# Side-chain swaps in a nanobody modelled against SigW

Target, the Planctomycetaceae ECF RNA polymerase sigma factor SigW (possibly a single domain of it): MAERETQPDPDDLEAVYAAYARELWALFYSRCSDRELAADAVQEAFWRFHSKRPSDLKDSRAWLIRVGTNWLRDRGRRKRRAAKSVESLSHVPDGRDGPDEGPLSAELRDEVREAIKRLKLEDREVLVLKYALDWSSARIASTLGVAVTAVDMRLSRARRRLAELLESNNPNRSTDRTSE

Starting nanobody (VHH): QVQLVESGGGVVQTGDSLMLSCTVSGHSLSELSMGWFRQTPRKQREFVAAIIGLSGNTIYGNSVKGRFTVSRDNAKNMVYLRMNSLKPEDTAVYFCAVNLDELRALFLPSRIDYWGQGTQVTVSS

Here is the predicted structure of the unmutated complex.
């Protein structure tokens, strides 16, 4: 059977959800670096798909991505304004970074999550898609519309930068942050 | 093992307000995505409203949007559904529903991990 030749019937919401929910989350998370906001975008996209999608829809995946991306962009502006006012006071990371999370310590997961946020968007995208979904470079390239060599270069750069950021978090190096 | 107990149902008149409660035991509420469904005889359960786990974002069914409000109290481990401007069409058994995985769609009955026993709401004309 061809692996990706046909999409599920749009009227079969169970099948559409099974096919795309996790992929959508990873894509949205790669863009906003906020696990909760990404999950919200997924739920909103599927709710709108259920309640108000066009009757002549030809590409359910593309529609879901567009709706969730638009919602995430609008909600992200509101979340960033609220986060600015609260972020200086919050010291309690959640410790959960999406479905099927591995056995990292809570402290290490926090450090990795913060370091990922400091990556350039294009590097973060490829890293998250590779890590969270275990996608090949070829699949990432096809999804993002870039050359496979560009994906590999971005992955190499993202891994190197992540390593640098995690090493610079050594407590004895005297960081300039004022966290308490 | 999660258990859900609804309360607050009853008989009211058109235009009245009512608040349903769902008490959650066996799990911390802050990690759960929770929803409300309703069912009339011979119909499938209809999605009413949901509040998403860690984010607290809310989603409403089209027939109740603007009239119903879902909220939660993590300290009491309770979820609420405030129903305003009730209509006879709102008459149903209301069920509290929970998903342990916030990526599962709360509006799909087949994807719900735990259901409550239900509480009857009857709206007379």
């Amino acid at each position: 059977m061809a692996e990706r030749e046909t999409q599920p019937d749009p009227d079969d919401l169970e099948a559409v959800y099974a096919a795309y929910a996790r992929e959508l989350w990873a894509l949205f998370y790669s863009r906003c670096s906020d696990r909760e906001l990404a999950a919200d975008a997924v739920q909103e996209a599927f709710w709108r798909f259920h309640s108000k999608r066009p009757s002549d829809l030809k590409d359910s995946r593309a529609w879901l991505i567009r709706v969730g991306t638009n919602w995430l962009r609008d909600r992200g502006r509101r979340k960033r304004r609220a986060a600015k006012s609260v972020e200086s006071l919050s010291h309690v990371p959640d410790g959960r970074d999406g479905p099927d999370e591995g056995p990292l310590s809570a402290e290490l997961r926090d450090e990795v999550r913060e370091a990922i946020k400091r990556l350039k968007l294009e590097d973060r995208e490829v890293l998250v898609l590779k890590y969270a979904l275990d996608w090949s470079s070829a699949r990432i390239a096809s999804t993002l519309g870039v050359a496979v060599t560009a994906v590999d270069m971005r992955l190499s750069r993202a891994r190197r930068r992540l390593a640098e950021l995690l090493e610079s978090n050594n407590p004895n190096r005297s960081t300039d942050r004022t966290s308490e | 093992q999660v258990q859900l107990v609804e309360s607050g149902g009853g008989v009211v008149q058109t235009g009245d307000s009512l608040m349903l409660s769902c008490t959650v035991s066996g799990h911390s509420l802050s990690e759960l995505s929770m929803g409300w469904f309703r069912q009339t005889p011979r119909k499938q359960r209809e999605f009413v409203a949901a509040i998403i786990g860690l984010s607290g974002n809310t989603i409403y069914g089209n027939s109740v949007k603007g009239r119903f409000t879902v909220s939660r109290d993590n300290a009491k481990n309770m979820v609420y559904l405030r129903m305003n401007s009730l209509k006879p069409e709102d008459t149903a058994v209301y069920f509290c529903a929970v998903n342990l995985d916030e990526l599962r769609a709360l509006f799909l009955p087949s994807r719900i991990d735990y259901w409550g026993q239900g509480t009857q709401v009857t709206v007379s004309s």

The site lay on target helices. It combined hydrophobic and aromatic residues (Leu13, Tyr17, Ala21, Trp25, Ala39, Val42, Phe46, Trp47, Trp71) with acidic ones (Glu14, Glu36, Asp40, Glu44), basic ones (Arg22, Arg35, Arg75) and the polar Gln43 and His50. Numbering is sequential along each chain and follows no antibody scheme.

All structures and binding outcomes here came from computational prediction, and none was measured. Each design was built on and compared with the baseline, the best design up to that point.

## 1. I59T + R111E

Swapping Ile59 in the binder's CDR2 loop and Arg111 in its CDR3 loop lowered predicted affinity. The pair made one position more polar and reversed the charge of the other. Neither this design nor the starting nanobody could be placed reliably on the target, so contacts could not explain the loss.

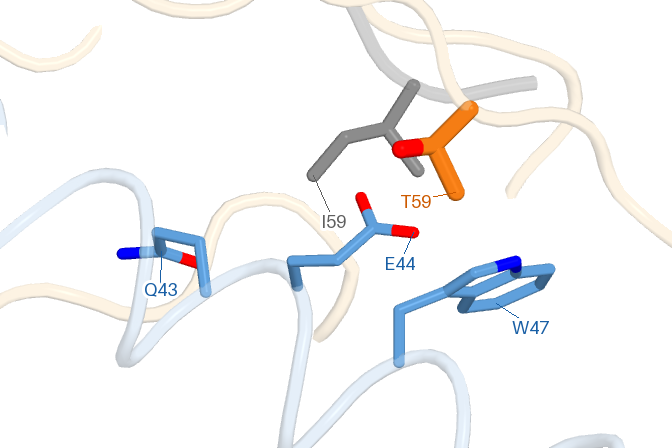
The I59T swap near target Gln43, Glu44 and Trp47, with the old side chain in gray, the new one in orange and target residues in blue. Here and below, any dashes link polar atoms that lie close in one sampled model; the description keeps to bonds found in a majority of the models.

## 2. L106H + F107W

These adjacent CDR3 swaps were computed to be unfavorable. A polar histidine replaced binder Leu106, and a larger ring system replaced Phe107. The binding geometry remained uncertain, and the two effects could not be separated.

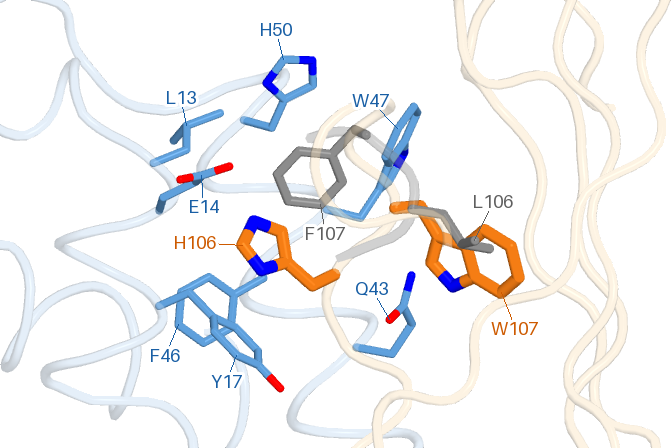
L106H + F107W, with target residues including Leu13, Gln43, Phe46 and Trp47.

## 3. S110N + R111G

Predicted affinity was essentially unchanged by this CDR3 pair. A defined pose did emerge, in which binder Asn110 lay against target Glu14 and hydrogen-bonded to it, while Gly111 made no consistent contact. The starting sequence remained the baseline.

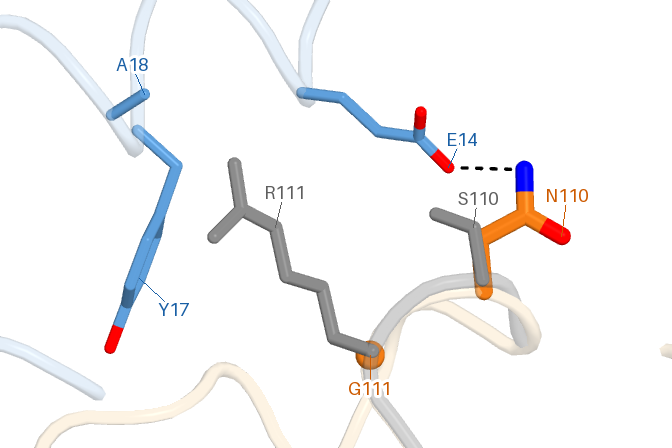
S110N + R111G beside target Glu14, Tyr17 and Ala18.

## 4. S55F + I59S

With these CDR2 swaps, predicted affinity was lower. The binder gained an aromatic ring at position 55 and lost a hydrophobic side chain at 59, but there was no dependable pose from which to read a cause.

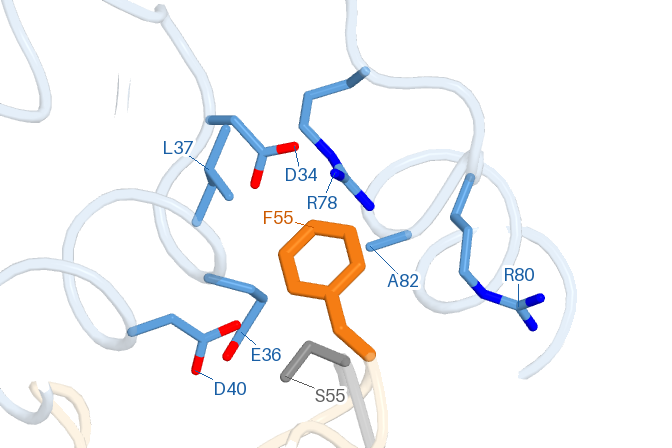
S55F, with the old binder overlaid on the new pose, near target Asp34, Glu36, Leu37 and Asp40.

## 5. S55F

On its own, S55F was also computed to be unfavorable, and the pose was still unresolved. The result suggested that a bulky nonpolar ring suited binder position 55 less well than a small side chain with a hydroxyl.

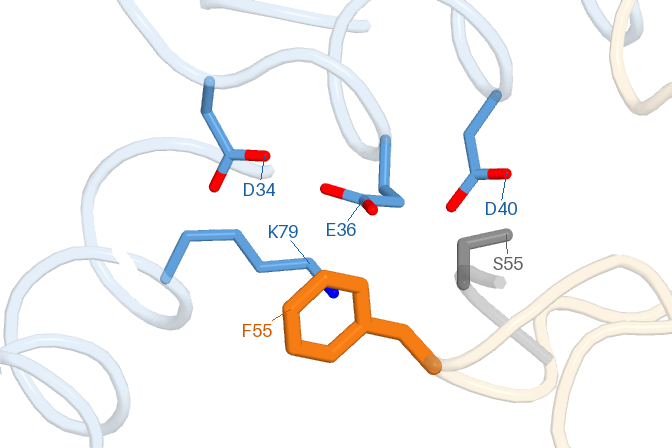
S55F among target Asp34, Glu36, Asp40 and Lys79.

## 6. L103F

Replacing CDR3 Leu103 with phenylalanine was computed to be about neutral. The binder took a defined pose, with its new ring resting against target Ala21, Arg22 and Trp25. That patch apparently had room for a larger hydrophobic group without rewarding it, and the swap was not kept.

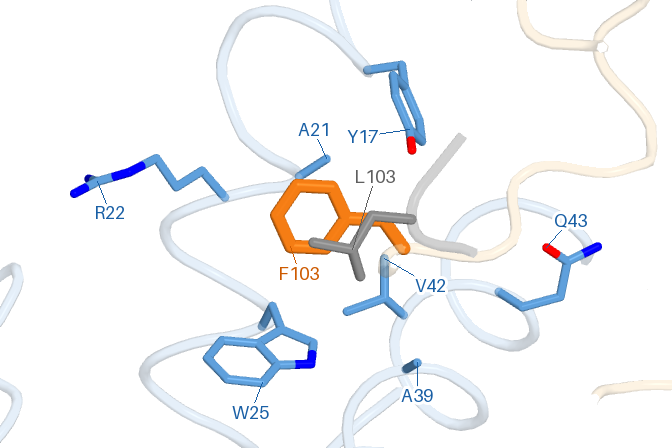
L103F with target residues including Ala21, Arg22, Trp25 and Val42.

## 7. R104L + F107V

This design had lower predicted affinity than the baseline, which was still the starting sequence. CDR3 lost both a positive charge and an aromatic ring. With no trustworthy placement on the target, the reason stayed open.

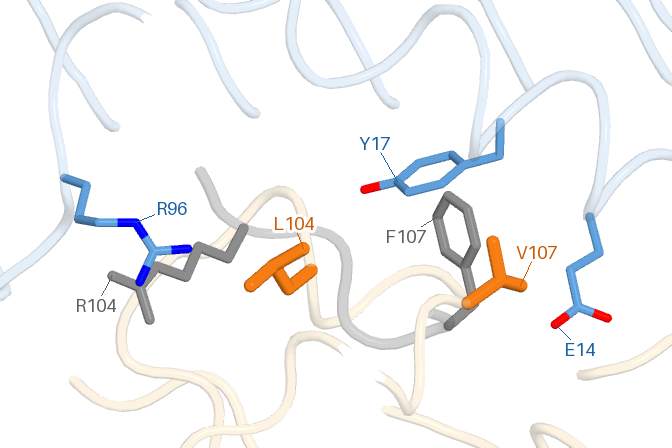
R104L + F107V, with the old binder overlaid on the new pose, near target Glu14, Tyr17 and Arg96.

## 8. L54R + N57Y

With these CDR2 swaps, predicted affinity was higher, and the design became the baseline. Unlike its parent, it had a well-defined pose. Binder Arg54 lay against target Glu36. Binder Tyr57 packed against target Asp40, Glu44 and Trp71 and hydrogen-bonded to the last two.

Arginine plausibly suited this acidic stretch better than leucine, although no salt bridge was seen. Tyrosine offered both a broad ring for packing and a hydroxyl able to donate and accept hydrogen bonds. Neither swap was tested alone, so the gain belonged to the pair.

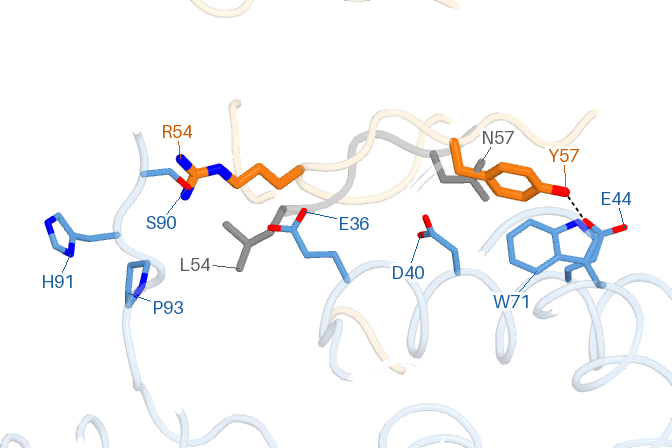
L54R + N57Y with target residues including Glu36, Asp40, Glu44 and Trp71.

## 9. A105L + R111H

This CDR3 pair was computed to be strongly favorable and was carried forward. Binder Ala105 had touched target Tyr17 and made a backbone hydrogen bond to it. Leu105 lacked that bond but reached across target Tyr17, Gln43 and Phe46. Binder Arg111 had formed a salt bridge with target Glu14, whereas His111 hydrogen-bonded to that glutamate and also leaned on Tyr17.

Elsewhere, binder Leu103 gained packing with target Val42, and binder Leu106 gained a backbone hydrogen bond to target Gln43. Fuller coverage of the aromatic surface and a better-seated loop may have outweighed the lost bonds, though each swap's share was unknown.

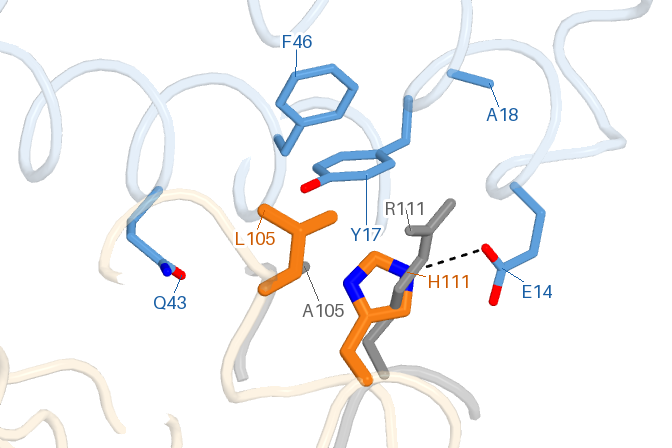
A105L + R111H near target Glu14, Tyr17, Gln43 and Phe46.

## 10. I52T

Predicted affinity was higher with this single CDR2 swap, which joined the baseline. Binder Ile52 had packed against target Gln43, while Thr52 instead hydrogen-bonded to target Asp40. Threonine kept a branched shape and added a hydroxyl, probably a better match for the nearby carboxylate. CDR3 also gained packing, with Leu103 meeting target Ala21 and Leu106 meeting target Gln43.

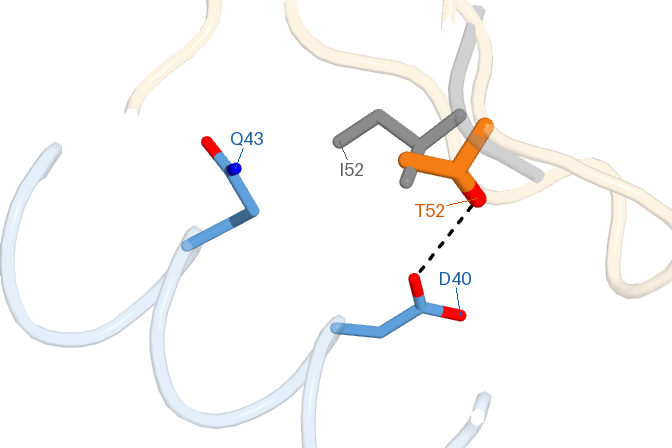
I52T beside target Asp40 and Gln43.

## 11. F107Y + S110R

These CDR3 swaps were computed to be unfavorable. Binder Phe107 had nestled among target Leu13, Phe46, Trp47 and His50. Tyr107 hydrogen-bonded to the target backbone at Gln43 and Trp47, but kept its packing only with Phe46 and Trp47. Binder Ser110 had hydrogen-bonded to target Glu14, which Arg110 merely grazed despite its complementary charge.

Binder Glu102 gained a backbone hydrogen bond to target Gln43, and binder Leu103 lost contact with target Ala21. The new polar contacts apparently did not repay what was given up.

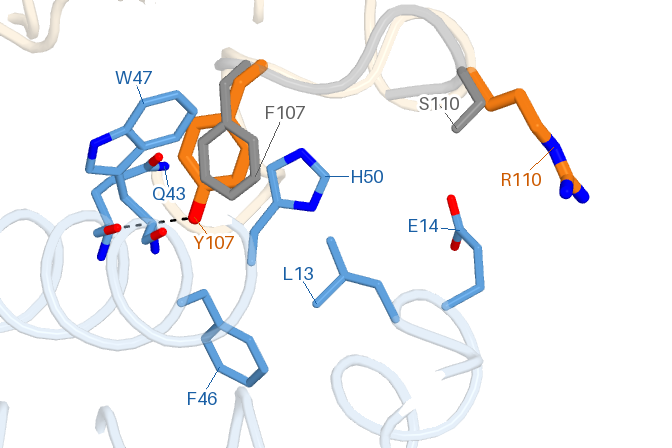
F107Y + S110R with target Leu13, Glu14, Gln43, Phe46, Trp47 and His50.

## 12. L105Y + H111Q

Predicted affinity was far lower for this CDR3 pair. Binder Tyr105 kept the leucine's contacts with target Tyr17 and Phe46, reached target Leu13 and hydrogen-bonded to the Phe46 backbone. Binder Gln111 retained the hydrogen bond to target Glu14 but lost the histidine's packing against Tyr17.

Binder Leu103 again left target Ala21, while other binder residues added contacts with target Gln43 and Trp71. The contacts did not readily explain so large a drop. Crowding at position 105 and loss of the ring at 111 were both possible causes.

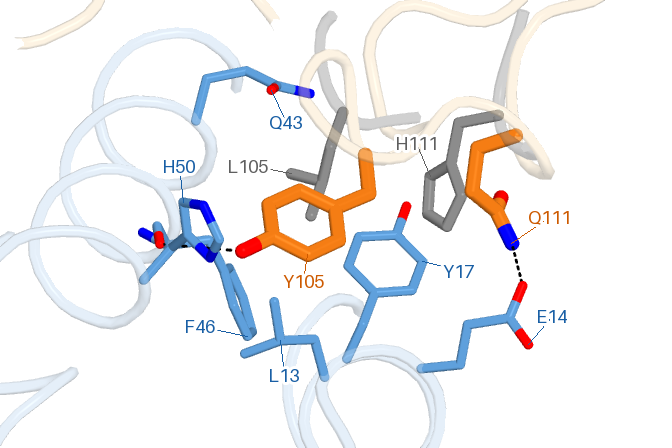
L105Y + H111Q near target Leu13, Glu14, Tyr17 and Phe46.

## 13. I59V + L108H

One swap each in CDR2 and CDR3 gave lower predicted affinity. Both positions kept their partners: binder Val59 still touched target Trp47, and binder His108 still touched target Leu13. Binder Glu102 and Leu105 even gained contacts. The loss may have reflected poorer packing, since valine is smaller than isoleucine and histidine is a more polar neighbor for a leucine.

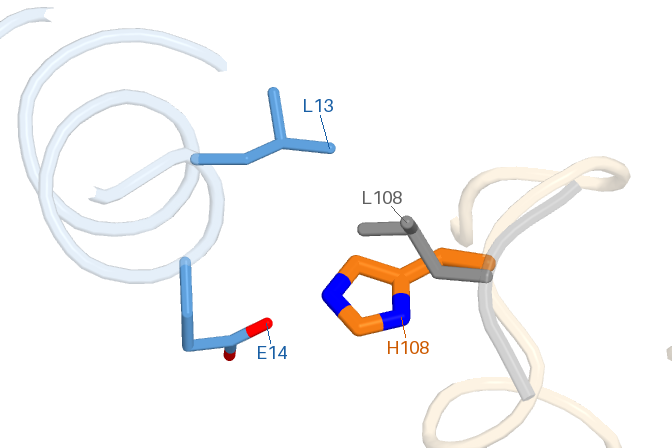
L108H beside target Leu13 and Glu14.

## 14. F107G

Removing the side chain of CDR3 Phe107 was computed to be strongly unfavorable. The ring had engaged target Leu13, Phe46, Trp47 and His50, whereas glycine held no lasting contact. Binder Leu105 picked up target Leu13, and binder Leu103 lost target Ala21. This single swap pointed to Phe107 as a hydrophobic anchor, although glycine's flexibility could also have loosened the loop.

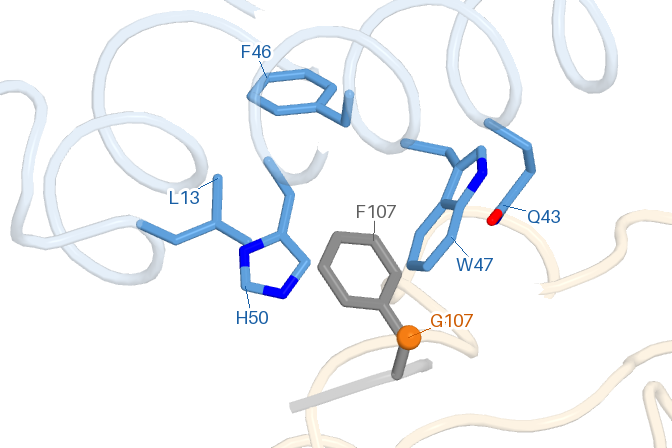
F107G among target Leu13, Gln43, Phe46, Trp47 and His50.

## 15. L106Y + S110D

Predicted affinity was lower after these CDR3 swaps. Binder Tyr106 reproduced the leucine's packing and backbone hydrogen bond with target Gln43. Binder Asp110 lost the serine's hydrogen bond to target Glu14, plausibly because the two carboxylates repelled each other. Added contacts from binder Ile59, Glu102 and His111 did not compensate, and a cost from the larger Tyr106 could not be excluded.

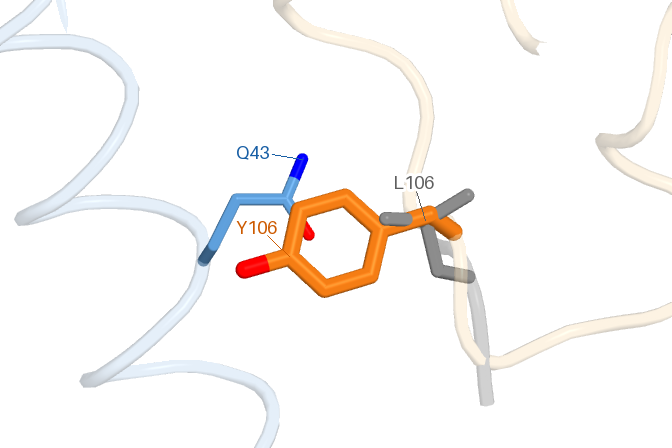
L106Y next to target Gln43.

## 16. S55T + L105V

These conservative swaps in CDR2 and CDR3 were computed to be unfavorable. Binder Thr55 kept the serine's hydrogen bond to target Asp40 and added packing with that residue and target Glu36. Binder Val105 still met target Tyr17 and Phe46 and also touched Gln43, while binder Leu103 lost target Ala21. The contacts gave no clear explanation, though branching close to the backbone may have altered how either loop sat.

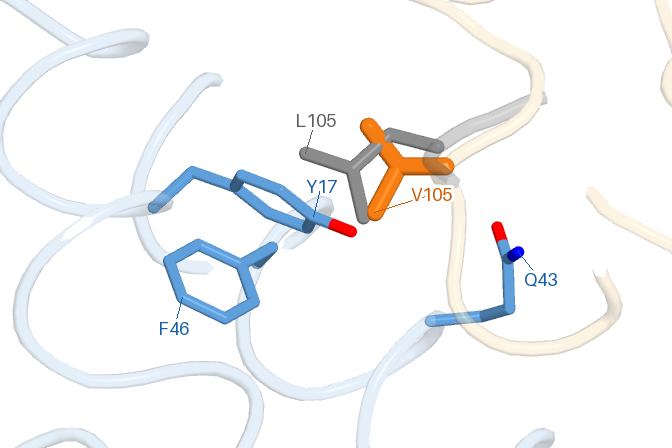
L105V near target Tyr17, Gln43 and Phe46.

## The final design

Design 10 was the best overall, carrying I52T + L54R + N57Y + A105L + R111H. Its predicted affinity was far higher than that of the start, and its interface was modelled with confidence.

Final sequence: QVQLVESGGGVVQTGDSLMLSCTVSGHSLSELSMGWFRQTPRKQREFVAAITGRSGYTIYGNSVKGRFTVSRDNAKNMVYLRMNSLKPEDTAVYFCAVNLDELRLLFLPSHIDYWGQGTQVTVSS

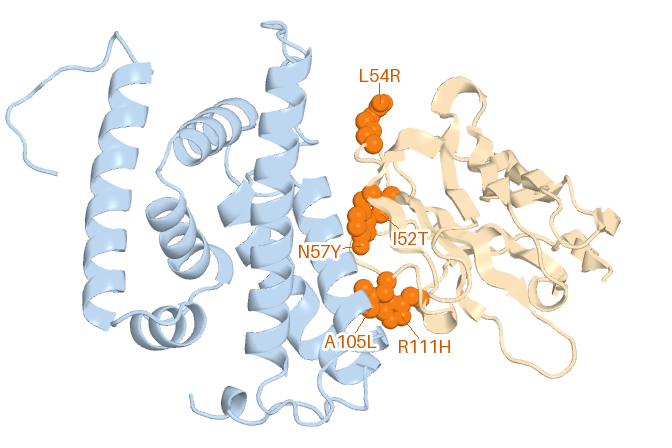
The whole final complex, with the target in pale blue, the binder in pale orange and side chains that differ from the start as orange spheres.

## What this target wants from a binder

Along the target's acidic stretch, the predictions favored hydrogen-bond donors and a positive charge in CDR2. Binder Thr52 and Ser55 offered small hydroxyl side chains to target Asp40, Tyr57 spanned target Asp40, Glu44 and Trp71, and Arg54 sat beside target Glu36. Nearby, binder Ile59 and framework Phe47 covered target Trp47.

On the aromatic surface, they favored a hydrophobic CDR3, with phenylalanine at 107 and leucines at 103, 105, 106 and 108. Polar contacts framed that core. The loop made backbone hydrogen bonds to target Tyr17 and Gln43, and its Glu102 formed a salt bridge with target Arg35. Binder Ser110 and His111 both hydrogen-bonded to target Glu14, with the histidine also resting on target Tyr17.

The predictions argued most directly against removing the binder's ring at 107 or placing phenylalanine at 55. Paired swaps gave less certain warnings against resizing Leu105, shrinking Ile59, charging position 110 and making the hydrophobic core more polar. Matching size and chemistry to each patch appeared to matter more for predicted affinity than simply adding contacts.